Q: The target is UPF0102 protein COZ34_00250: MLTPKQLRLNNFSLGSRGEREAKNHLLNLGYKILEINIRVNNSEIDLIALDTKFDEIVFIEVKTRNSRFFGNPSEAVTSKKLKSMNLVANNYLRLKGYNKDYRFDIIAIEYLKGDDRLENPQIQHFENISWP

The starting nanobody, numbered sequentially, is: QVQLVETGGGLVQAGGSLRLSCVASGGTSGIINMGWFRQAPGKERDFVAGINLDPESTYYQDSVKGRFTISRDNAKNTVYLQMNSLKPEDTAVYYCKALLRPPDPRRILYTVWGRGTLVTVSS

The two are predicted to dock like this:
Amino acid sequence: MLTPKQLRLNNFSLGSRGEREAKNHLLNLGYKILEINIRVNNSEIDLIALDTKFDEIVFIEVKTRNSRFFGNPSEAVTSKKLKSMNLVANNYLRLKGYNKDYRFDIIAIEYLKGDDRLENPQIQHFENISWP
Amino acid sequence: QVQLVETGGGLVQAGGSLRLSCVASGGTSGIINMGWFRQAPGKERDFVAGINLDPESTYYQDSVKGRFTISRDNAKNTVYLQMNSLKPEDTAVYYCKALLRPPDPRRILYTVWGRGTLVTVSS
């Protein structure tokens, strides 16, 4: 039986691959990556990037799963998480002196059942999300 | 449903050139971006070059800037990667990727991958 730490390590490895896939996806779109895994107090944003087409700062939550073990990745952001992301966003914008529009996106990375090498994830990019 | 087929891979000596092609077929009207990615043996897949289609703009990984050029032929739904001054470290399977926005008021973007084409650069 896996310990809680071993279960967390498995999820961390999958999450790190998902974050790399999300970064590569954004680079392909012409985004500039500004920050990776930034923390302010107990608040965390997985990626911050500049959308150069619209000159917007984009705060990105990356959701990664192997469909064998996780629920729907689009469901994962709570009201509490949204408050945390807004706090990080406000602090980041103030600290950097950015006078730009900003938004929140989700990038969902799903590795298909039977893809043991995790080579061909499905990627869904939810732009400019709003949460209840 | 969109399918992507890559061609043009092969064996080439260092300093040489290759041109890769990626032909998109099926319901291609929703494609807003295409790109090239590569996976070297024992490494994770990495971004190489991307092209947004409207308005057209191109982007490159720093290590290929000045050597590789991405371009498209919109009439044929084809994207090219011209690879010049090839180095052994460019050896990889090269994958084409398309990013689609279906006609859906939700702003959800989806990906489609090609099968890949092998490029081997010998020293």

A: All structures and outcomes here are computed predictions, not measurements.

Q: How does the binder mutant p.Gly30Ser + p.Ile108Val change affinity?

A: It probably raises it, and becomes the reference, the design to build on. In CDR3, the smaller valine rests against target Gln124 and Phe126 just as isoleucine does. Binder position 30, in CDR1, makes no lasting contact either way, so the contacts don't explain the gain.

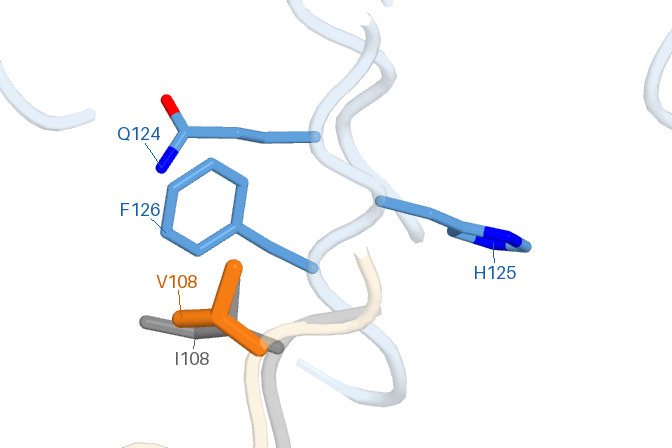
p.Ile108Val beside target Gln124 and Phe126, with the old side chain gray, the new orange and the target blue. These views use one predicted model apiece and draw its polar contacts as dashes; the text goes by what most predictions agree on, which may be fewer bonds.

Q: Is p.Pro55Ala + p.Tyr59Arg + p.Leu99Lys predicted to strengthen or weaken binding?

A: To weaken it greatly, with no reliable binding arrangement. In the reference, CDR2's Pro55 grazes target Lys53, while Tyr59 lies against target Leu29 and Gly30. CDR3's Leu99 covers target His25 and Leu29. Two new charges around that hydrophobic target leucine may be costly.

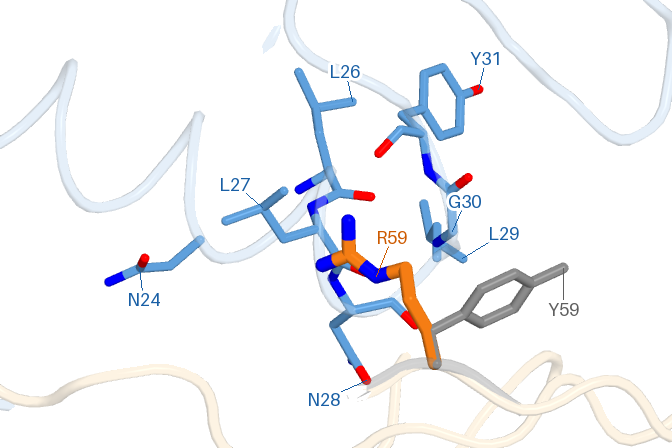
p.Tyr59Arg overlaid near target Leu29 and Gly30.

Q: Verdict on p.Gly50Arg + p.Pro55Ile + p.Tyr59Arg?

A: Strongly detrimental, as modelled. All three sit in CDR2, where Gly50 skims target Asn28. Arginine might crowd that spot or replace Tyr59's packing poorly, but the mutant's contacts are uncertain.

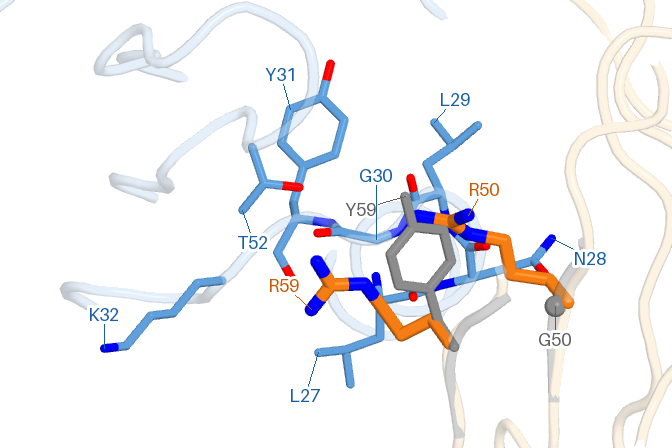
p.Tyr59Arg + p.Gly50Arg overlaid near target Asn28 to Gly30.

Q: Is p.Lys97Thr + p.Arg101Asn a stronger or weaker binder than the reference?

A: Predicted to be far weaker, with no convincing fit. In CDR3, Lys97 brushes target His25 and Asn28, and Arg101 forms a salt bridge with target Glu127. Neutral asparagine cannot keep that charge pair, which may contribute.

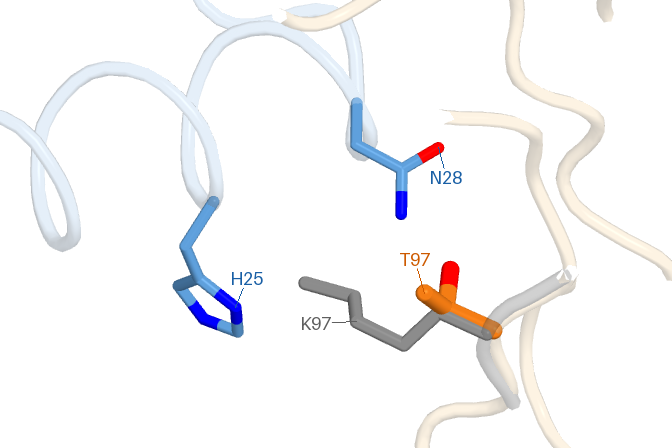
p.Lys97Thr overlaid near target His25 and Asn28.

Q: Should p.Tyr110Arg + p.Thr111Val be considered a gain-of-binding mutant?

A: No, predicted binding falls sharply. CDR3's Tyr110 lightly touches target Ile123 and Gln124, while Thr111 packs against that isoleucine and hydrogen-bonds to its backbone. Valine lacks threonine's hydroxyl and arginine replaces a ring with a charge; without a dependable structure, either could matter.

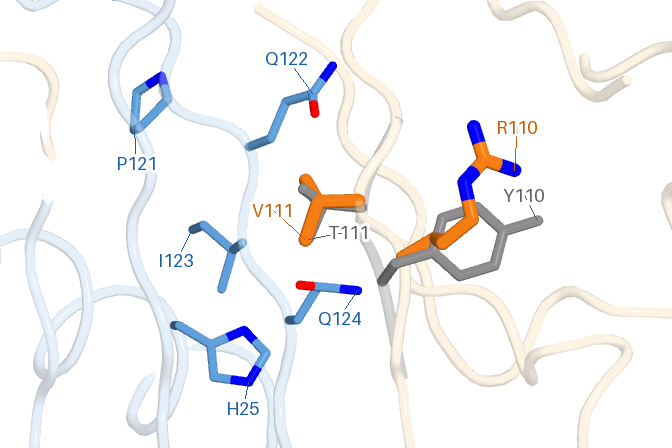
p.Thr111Val + p.Tyr110Arg overlaid near target Ile123 and Gln124.

Q: How does p.Leu99Pro + p.Tyr110Met affect affinity?

A: It probably lowers it greatly, leaving the binder's placement unclear. Proline could distort CDR3 and forfeit Leu99's packing against target His25 and Leu29, though losing the binder's Tyr110 ring may also count.

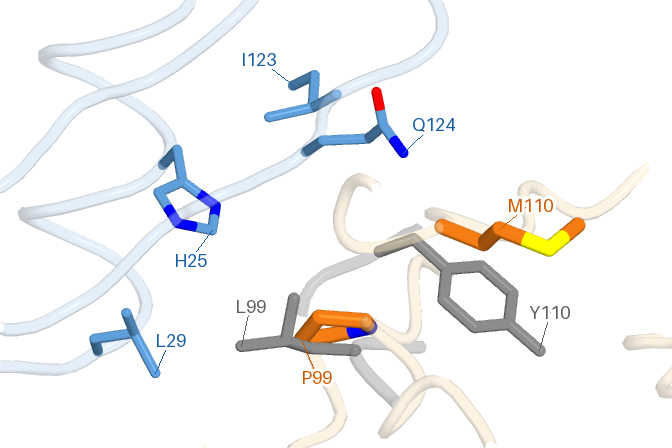
p.Leu99Pro + p.Tyr110Met overlaid near target His25, Leu29 and Gln124.

Q: Is p.Gly50Asn + p.Tyr59Glu expected to strengthen or weaken binding?

A: To weaken it severely, and the new contacts are unreliable. CDR2 gains a side chain close to target Asn28 and trades a ring for an acid beside target Leu29 and Gly30. Crowding or a buried charge are plausible causes.

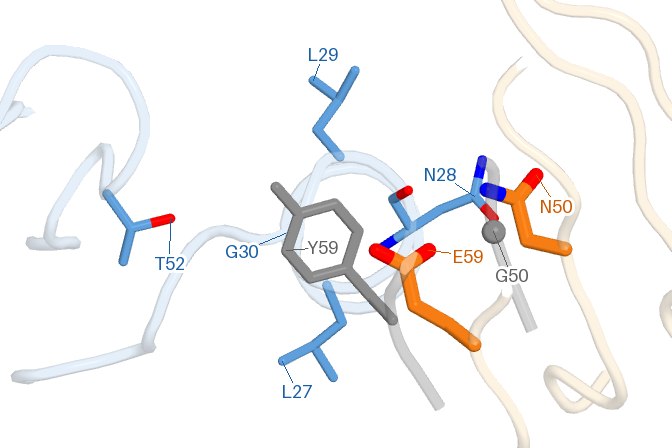
p.Tyr59Glu + p.Gly50Asn with target Asn28 to Gly30.

Q: What is the verdict on p.Met34Ala + p.Leu99Ile?

A: About neutral in the prediction, so neither change is kept. In CDR1, Met34's faint contact with target Asn28 becomes a backbone hydrogen bond from alanine. Isoleucine, hydrophobic like leucine, preserves the packing against target His25 and Leu29.

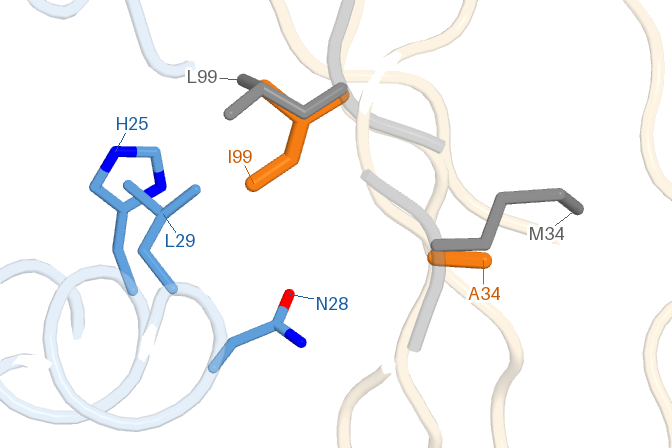
p.Leu99Ile + p.Met34Ala with target His25, Asn28 and Leu29.

Q: Is p.Asn33Gln + p.Leu109Arg stronger or weaker than the reference?

A: Much weaker as computed, with no trustworthy complex. CDR1's Asn33 hydrogen-bonds to target Asn28 and leans on Leu29, and glutamine may be too long for that geometry. CDR3's Leu109 pairs backbones with target His125 and packs against it and Glu127, a fit arginine may spoil despite the nearby acid.

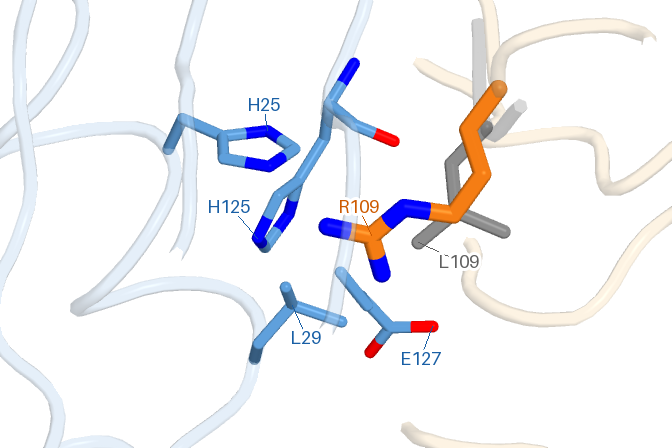
p.Leu109Arg overlaid near target His125 and Glu127.

Q: Does p.Asp54Asn + p.Thr111Asp gain binding?

A: No, it is predicted to lose heavily and finds no clear placement. CDR2's Asp54 only grazes target Lys53, though neutralizing it could remove some attraction. Binder position 111 acquires a charge where it bonds to target Ile123. The contacts don't single out either change.

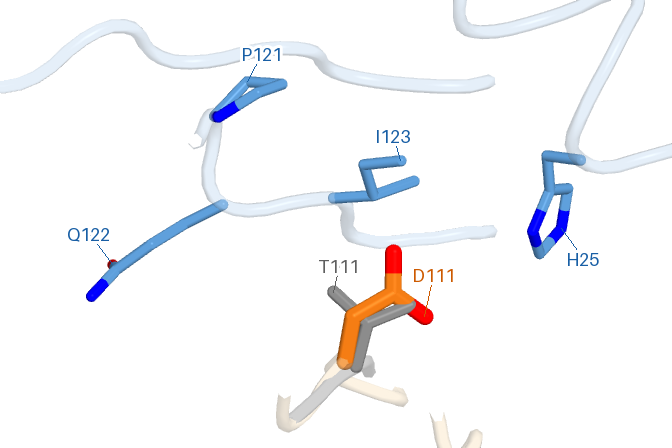
p.Thr111Asp overlaid near target Gln122 and Ile123.

Q: What does p.Gly35Arg + p.Arg107Leu + p.Val108Ile do to affinity?

A: It probably lowers it steeply, with contacts unresolved. Binder Arg107 only brushes target His125, and Ile108 restores a residue that fits in the starting design. Suspicion falls on CDR1's Gly35, where arginine may lack room beside target Asn28.

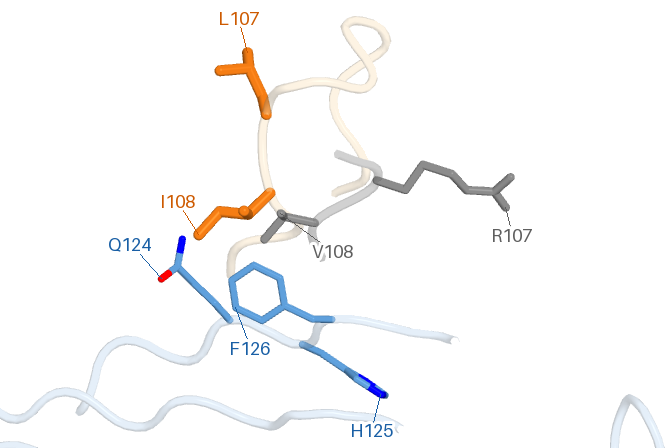
p.Val108Ile + p.Arg107Leu overlaid near target Gln124 to Phe126.

Q: Is p.Val108Pro + p.Leu109Gly predicted to strengthen or weaken binding?

A: To weaken it drastically, leaving no credible fit. These CDR3 residues run along the target strand from Gln124 to Glu127. Proline and glycine both tend to destabilize strand pairing, and glycine also gives up leucine's packing.

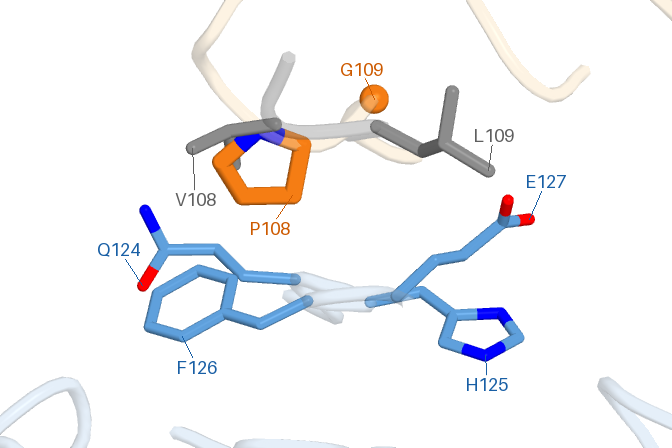
p.Val108Pro + p.Leu109Gly with target Gln124 to Glu127.

Q: Verdict on p.Pro103Ala + p.Asp104Ser?

A: Predicted to be beneficial, so both changes join the reference. Neither CDR3 position holds a steady target contact before or after. In the framework, Arg45 gains packing against target Asn120, while Glu44 loses a salt bridge to target Arg20. Removing proline may let the loop settle better, but the contacts give no clear reason.

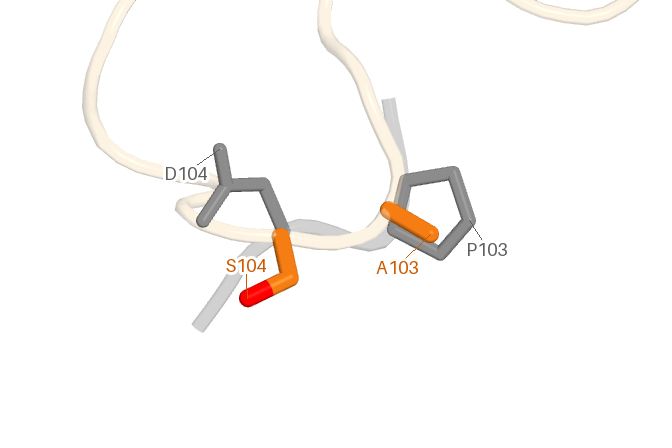
Close-up of p.Pro103Ala + p.Asp104Ser, with no target residue near enough to draw.

Q: Is p.Tyr59Asn + p.Arg106Ser + p.Thr111Asp stronger or weaker than this reference?

A: Stronger, as modelled, and all three are kept. Binder Asn59 gives up tyrosine's packing against target Leu29, still meets Gly30, and hydrogen-bonds to the backbone of target Asn28, which suits a neutral amide. CDR3's Ser106 just reaches target Glu127, where arginine has no stable contact.

Binder Asp111 keeps threonine's bonds and packing with target Ile123 and adds packing against Gln122. Meanwhile, binder Arg45 and Trp113 lose their contacts with target Asn120. Since Asp111 fits here, its earlier setback may reflect p.Asp54Asn or the different surrounding sequence.

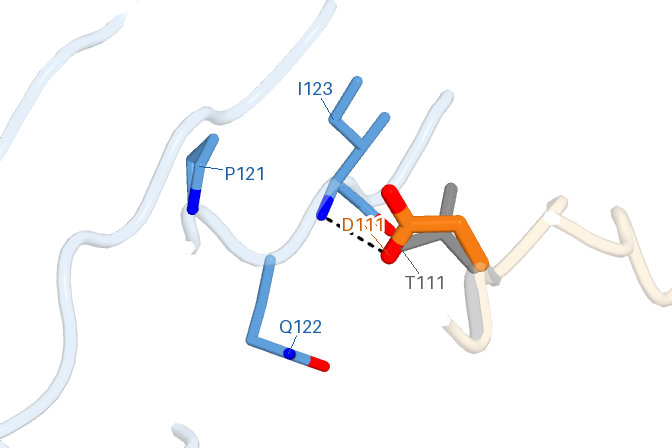
p.Thr111Asp with target Pro121, Gln122 and Ile123.

Q: Should p.Gly35Arg + p.Asn52Arg + p.Asn59Glu count as a gain?

A: No, expected binding drops far below the reference, with no reliable structure. Binder Asn52 and Asn59 hydrogen-bond to the target backbone at Leu29 and Asn28 respectively, and binder Gly35 skims that asparagine. Larger, charged residues probably fit this helix end poorly.

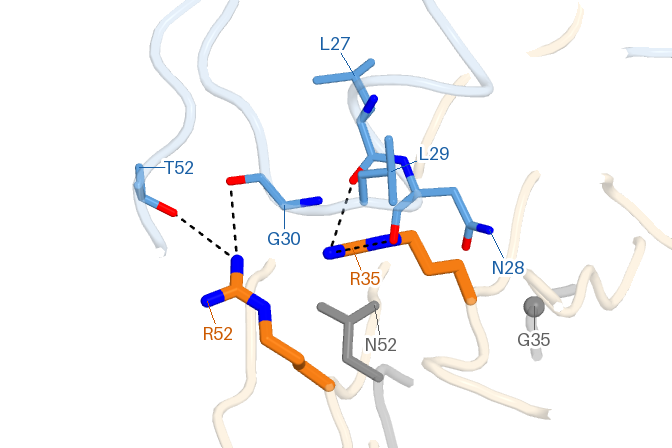
p.Gly35Arg + p.Asn52Arg with target Asn28 to Gly30.

Q: Which design is best overall?

A: The one carrying p.Gly30Ser + p.Tyr59Asn + p.Pro103Ala + p.Asp104Ser + p.Arg106Ser + p.Ile108Val + p.Thr111Asp. Its modelled interface is confident, and its predicted binding is far better than the start's: QVQLVETGGGLVQAGGSLRLSCVASGGTSSIINMGWFRQAPGKERDFVAGINLDPESTNYQDSVKGRFTISRDNAKNTVYLQMNSLKPEDTAVYYCKALLRPASPSRVLYDVWGRGTLVTVSS

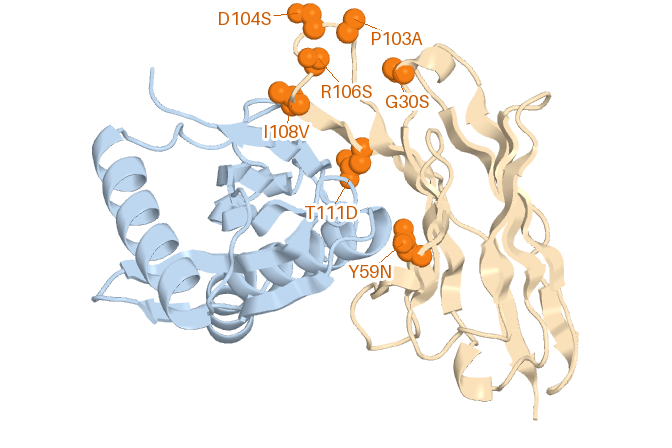
The final complex, with the target pale blue, the binder pale orange and changed side chains as orange spheres.

Q: What does this target want from a binder?

A: The predictions favor gripping a helix and a strand. Along target Arg20 to Gly30, that means acidic binder residues at 44 and 46 facing the arginine, aromatic Phe37 and Phe47 against the helix, leucine or isoleucine at 99, and asparagines at 33, 52 and 59 bonding to backbone at the helix end.

Along target Gln122 to Glu127, they favor backbone pairing through binder positions 107, 109 and 111. Supporting this are hydrophobic side chains at 108 and 109, Tyr110, a short polar residue at 111, and Arg101 facing target Glu127.

They disfavor bulk at binder Gly35 and Gly50, charge at 59 or 99, and proline or glycine in the pairing stretch. Each warning is an inference, because every change comes with others.